Designing a minibinder against a Mur ligase C-terminal domain

The target is a Mur ligase C-terminal domain-containing protein from a Burkholderiaceae bacterium.

Target sequence: MAALGGVRYLVLGDMGEVGSQGPAFHHEIGKYAAQCGIEHFITIGSLTQESHKAYLSNRPTGDARHFDDMDSLNTELVQNLCKFDDRNLYILVKGSRFMRMERVAQALVKGVNSCS

Starting binder: QEEEEEFLEIQQIKYAITKMDELMRSNKNHNSLVIIVVDDDGNIYFLYRSGTLWIIYPDGTVVRFRLQ

This is the structural model for those sequences.
């Protein structure tokens, strides 16, 4: 019962600092997200482009968005939050420290208080 | 060694997805918003729209807070 009233976002920034194995690991996560049926796959960073491609290869009907900058990502994500009504929304955020992905969580907290 | 750090981060994401899905299966509410953050130390933060925060530490310890 994977769709029991919930919608899942995975917001992924680059993992690893300067890893030479980065493309393979990012491919694996994109594939895993698709296999888990994550409804919305949001990526930011250079290595996560591999995750983006892998997700769509394994879930062609999935919603995947890749961003070049944090402000654009946060603006769109907050706008999408304000459109949800009677559904539970789960937003998982992860990336290495240098991506400073806590900024996504901060924007969501701020934005959710501003909806309607 | 680089591979070890990246591998751990991947395992952290997979674990966090598992916890997110467990929460989703047990949640009986209609319009919950839960923001889930995994930090570099492997802590998983669950932040609810209501202002409730709980943290799962790598050793499995769980702590709950109420935010303003």
């Amino acid at each position: 019962m994977a769709a029991l009233g919930g919608v899942r976002y995975l917001v992924l920034g680059d993992m690893g600092e300067v890893g030479s194995q980065g493309p393979a690991f990012h491919h694996e996560i994109g594939k895993y997200a698709a296999q888990c049926g994550i409804e919305h796959f949001i990526t930011i960073g250079s290595l996560t482009q591999e995750s983006h491609k892998a997700y769509l290869s394994n879930r062609p009907t999935g919603d995947a968005r890749h961003f070049d900058d944090m402000d654009s990502l946060n603006t769109e994500l907050v706008q999408n939050l304000c459109k949800f009504d009677d559904r539970n929304l789960y937003i998982l955020v992860k990336g290495s420290r240098f991506m400073r992905m806590e900024r996504v969580a901060q924007a969501l907290v701020k934005g959710v208080n501003s909806c309607s | 060694q680089e591979e070890e750090e990246e591998f751990l981060e991947i395992q952290q994401i997979k674990y966090a997805i598992t916890k997110m899905d467990e929460l989703m299966r047990s949640n009986k509410n209609h319009n919950s918003l839960v923001i889930i953050v995994v930090d570099d130390d492997g802590n998983i933060y669950f932040l609810y729209r209501s202002g409730t925060l709980w943290i799962i530490y790598p050793d499995g310890t769980v702590v709950r807070f109420r935010l303003q």

All structures and binding effects described here are computed predictions, and none is a measurement.

With E3D and N27D included, the binder is predicted to track its parent sequence, the best design so far, closely. The shorter D3 in the binder's helix still touches target Q21 but loses the hydrogen bond to it and the contact with F25. Binder loop residue 27 keeps its hydrogen bond to target Y90. Neither replacement is kept.

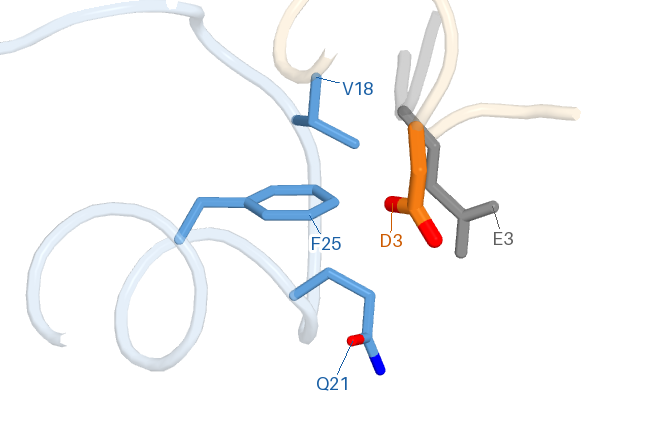
E3D is shown with target V18, Q21 and F25, with the old side chain gray, the new one orange and target residues blue. In every panel, a dashed line is a polar contact in that particular model; the discussion ignores those that don't recur across predictions.

The predicted outcome of N29S and S32R is no change in binding. Both binder loop positions hold target N88 through their backbone, which may explain the tolerance, although R32 gives up serine's additional hydrogen bond. The parent sequence stays.

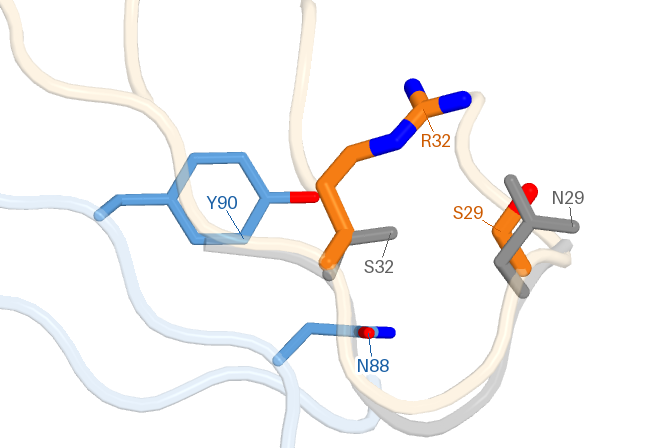
S32R and N29S are shown with target N88 and Y90.

I10M, M20Q and N31D, placed together in the parent sequence, shift predicted binding unfavorably. Binder M10 adds contact with target E28. Q20 gains hydrogen bonds to the backbone of target Y9 and Y90, but brings a polar amide against hydrophobic L92. Binder D31 loses its backbone hydrogen bond to target N88, as does N29. Either the amide or the loosened loop could be costly, and the set is dropped.

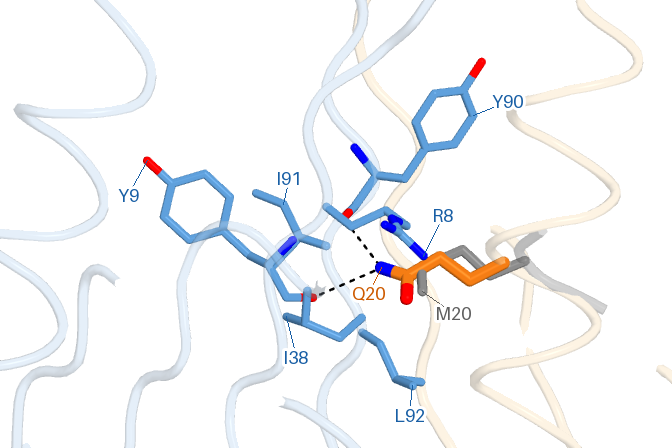
M20Q is shown with target R8, Y9, I38, Y90, I91 and L92.

The variant with E5N and I35E is predicted to engage the target far less strongly than the parent sequence and is discarded. Binder position 5 has no lasting contact either way. I35, on the binder strand that pairs with the target's sheet, rests against target A105 and L108, whereas glutamate retains only L108. Binder V38 also loses its backbone pairing with target V93. A charge in this hydrophobic patch is the likely cause.

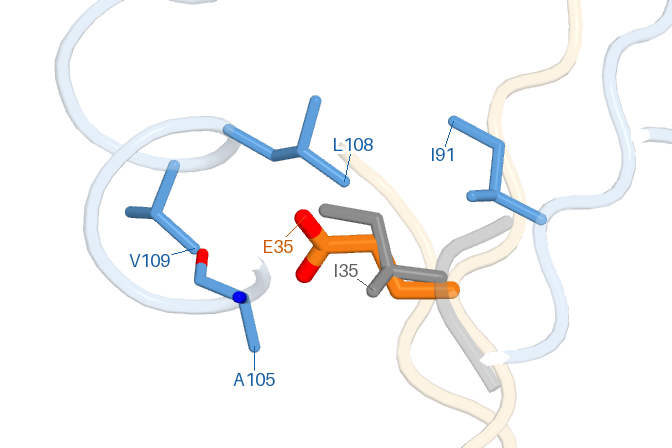
I35E is shown with target I91, A105, L108 and V109.

When E3D, E6A and I13T are introduced, predicted binding improves, and this variant becomes the parent sequence. Binder D3 now hydrogen-bonds to target S20 and the backbone of S20 and Q21, a natural role for a short carboxylate. A6 keeps target F25 but leaves G16, while T13 keeps I29 but leaves M15 and K94. E3D brought no gain alongside N27D, so the smaller neighbors may let the helix settle differently, though the credit cannot be divided.

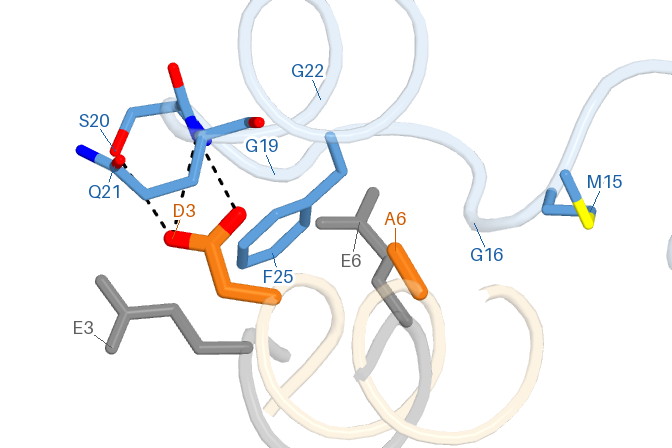
E3D and E6A are shown with target M15, G16, G19, S20, Q21, G22 and F25.

With N29I, I35M and V38A included, the binder is expected to fall far short of the parent sequence, which stays. Binder I29 keeps its backbone bond to target N88, M35 additionally reaches V109, and A38 pairs with V93. These contacts do not explain the loss. One possibility is that the strand suffers from losing isoleucine and valine, whose β-branched side chains favor extended backbones.

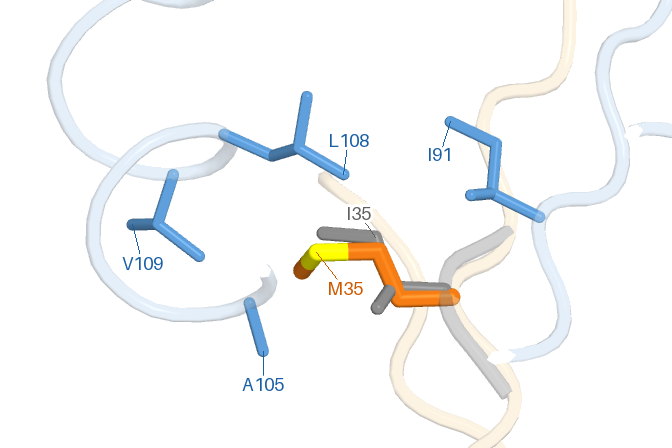
I35M is shown with target I91, A105, L108 and V109.

The predicted outcome of D21L, I35L and V38L is a loss in binding, so none is retained. Leucine at binder helix position 21 cannot form aspartate's salt bridge with target R8. On the binder strand, L35 keeps target A105 but loses L108, and L38 still lies against K94. Both the missing charge pair and the altered strand are plausible causes.

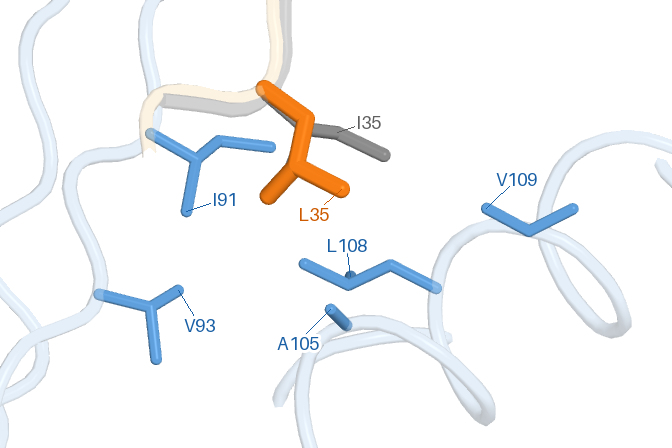
I35L is shown with target I91, V93, A105, L108 and V109.

D3N and E9Y, placed in the parent sequence, leave predicted binding about where it was and are not kept. Binder N3 loses the hydrogen bonds to target S20. In the same helix, Y9 gives up glutamate's salt bridge with target K94 and its hydrogen bonds to G16 and S96. It instead reaches L12, I29 and G95 and bonds to the G13 backbone, so new packing may offset the lost polar contacts.

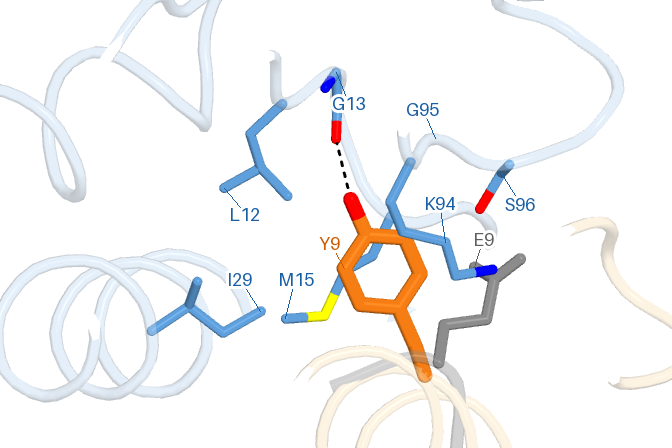
E9Y is shown with target L12, G13, M15, I29, K94, G95 and S96.

The variant with Q12R, S32R and V38L is predicted to engage the target less strongly, and it is set aside. Binder helix position 12 loses a marginal contact with target K94. R32 leaves target N88 for the D85 backbone, and L38 gains backbone bonds to V93 and G95, while binder D3 loses its hold on S20. S32R was tolerated earlier and V38L has now appeared in two losses, which casts suspicion on V38L without isolating it.

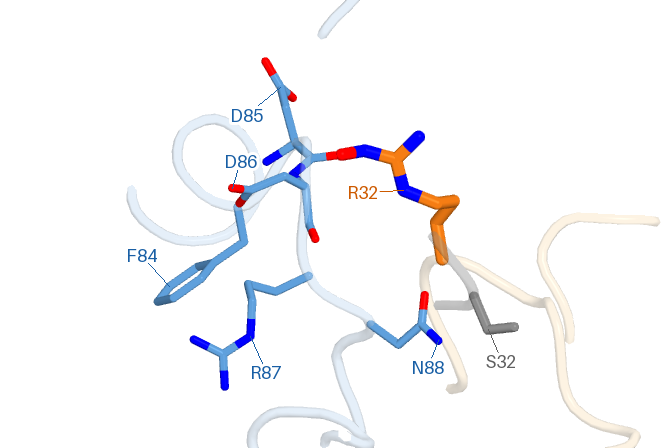
S32R is shown with target F84, D85, D86, R87 and N88.

When A6L and N29R are introduced, predicted binding is essentially unchanged, and the parent sequence stays. Binder L6 adds target M15 to its contact with F25, but binder E9 loses its bond to the G16 backbone. R29 keeps the backbone bond to target N88, as serine and isoleucine did.

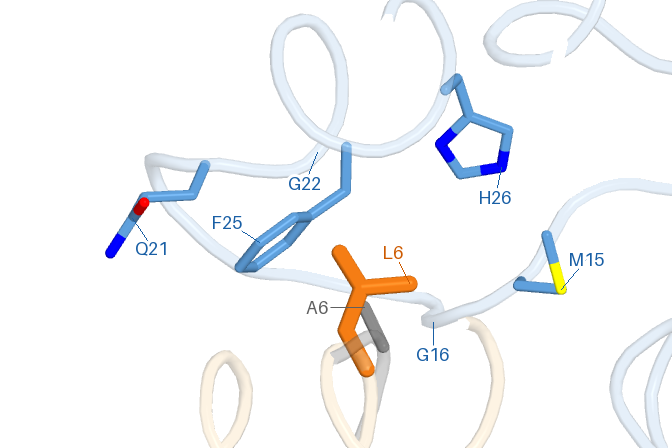
A6L is shown with target M15, G16, Q21, G22, F25 and H26.

With S32V and V37Y included, the binder is expected to outbind the parent sequence, and both are carried forward. Binder V32 trades a hydrogen bond to target N88 for contact with the Y90 ring, keeping its backbone bonds. On the binder strand, V37 only grazed target V93 and A105, whereas tyrosine lies against V93, M101 and E102. Binder V38 also regains its pairing with V93. Fuller packing at both ends of the strand probably helps, though neither replacement is tested alone.

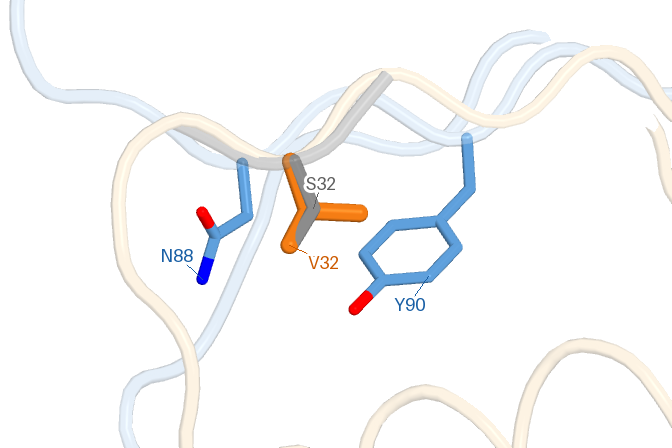
S32V is shown with target N88 and Y90.

The predicted outcome of L23M and N31F is no change in binding, so neither is adopted. M23 in the binder helix largely withdraws from target Y90. Binder F31 rests against target D86 instead of hydrogen-bonding to its backbone, and keeps the backbone bond to N88. Neither lost contact appears essential.

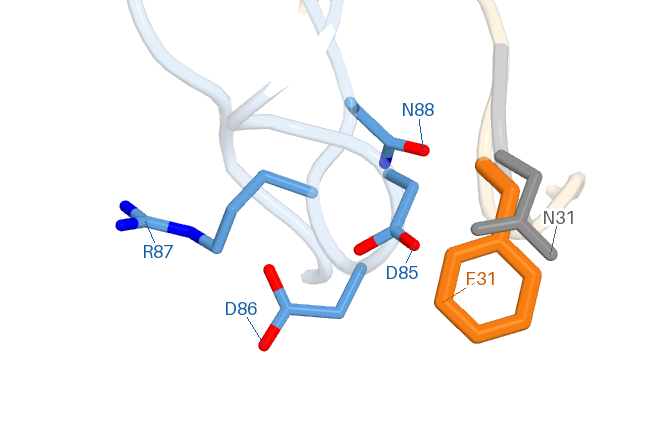
N31F is shown with target D85, D86, R87 and N88.

E2N and F7Q, placed in the parent sequence, leave predicted binding much as it was and are not kept. Near the start of the binder helix, N2 adds a hydrogen bond to the backbone of target V18, and Q7 touches F25 as phenylalanine did. An aromatic ring seems unnecessary here.

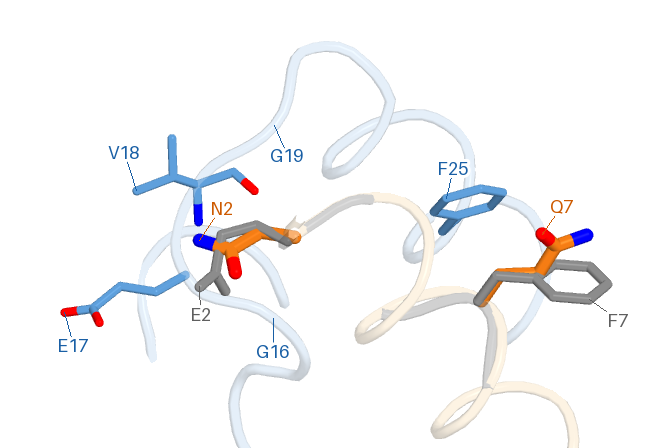
E2N and F7Q are shown with target G16, E17, V18, G19 and F25.

The variant with I36V and D40W is predicted to engage the target about as strongly as the parent sequence, which stays. Binder V36, still β-branched, preserves the pairing with target I91 and V93 and the contact with L92. In the loop after the strand, W40 loses the salt bridge to target R97 but still lies against it, as aromatic rings often do with arginine.

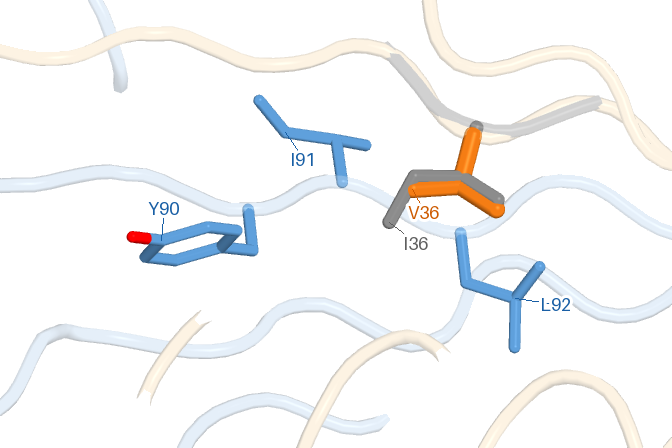
I36V is shown with target Y90, I91 and L92.

When K14R, I17L and N31E are introduced, predicted binding weakens, and the set is dropped. In the binder helix, R14 keeps target Y32 but loses I29, while L17 adds L10, I38 and L92. Binder E31 loses the hydrogen bond to the backbone of target D86 and sits against that acidic residue. Charge repulsion would fit the loss with N31D and the tolerance of N31F, but both acidic replacements came with other changes.

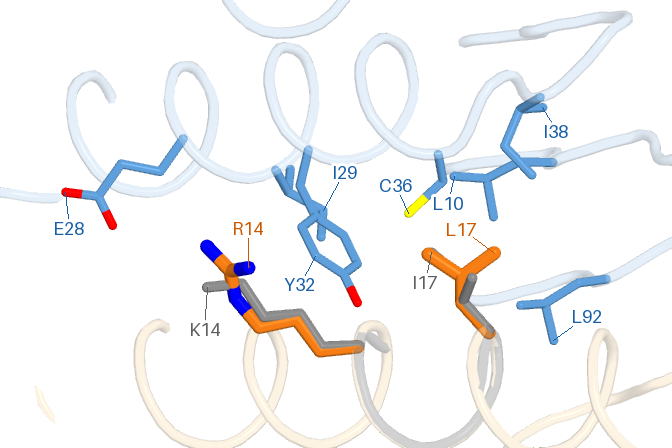
I17L and K14R are shown with target L10, E28, I29, Y32, C36, I38 and L92.

With A6L and L23Y included, the binder is predicted to track the parent sequence closely, and neither is kept. Binder L6 again reaches target M15 with no evident benefit. Y23, like methionine before it, makes little contact with target Y90, suggesting that this binder position contributes little.

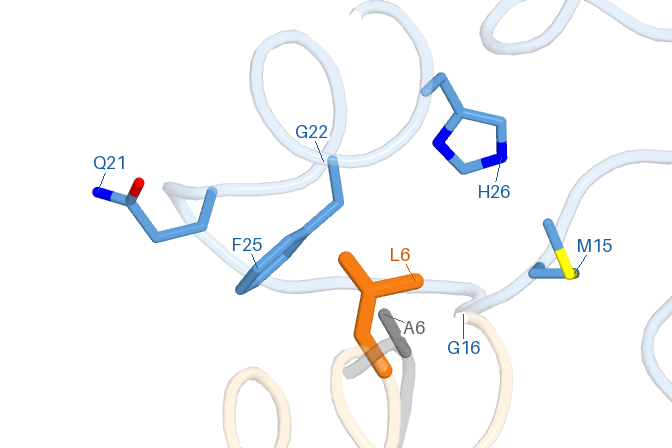
A6L is shown with target M15, G16, Q21, G22, F25 and H26.

The best design overall carries E3D, E6A, I13T, S32V and V37Y. It is predicted to bind better than the starting binder, with a confidently modelled interface.

Final binder: QEDEEAFLEIQQTKYAITKMDELMRSNKNHNVLVIIYVDDDGNIYFLYRSGTLWIIYPDGTVVRFRLQ

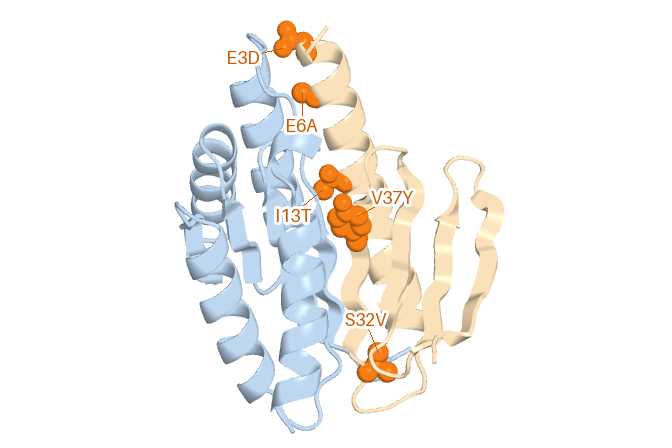
The final complex shows the target in pale blue and the binder in pale orange, with side chains that differ from the start as orange spheres.

The predictions favor a binder strand, spanning residues 32 to 38, that pairs with target L89, I91 and V93. They favor β-branched hydrophobic side chains along it: valine at 32 beside target Y90, isoleucine at 35 against A105, L108 and V109, isoleucine or valine at 36 against L92, and valine at 38 beside K94. Position 37 suits a tyrosine reaching target M101 and E102.

Along the binder helix, the favored combination is aspartate at 3 for target S20 and Q21, with alanine at 6 and threonine at 13 against F25 and I29. The best design also keeps binder M20 against target Y90 and D21 paired with R8. Binder positions 6, 7, 9, 23, 29 and 40 tolerate quite different side chains.

The predictions argue against replacing binder I35 or V38, especially with a charge at 35, and more tentatively against an acid at 31, a polar residue at 20 or losing the charge at 21. Each of these warnings comes from variants with several replacements, and added contacts alone do not reliably improve predicted binding.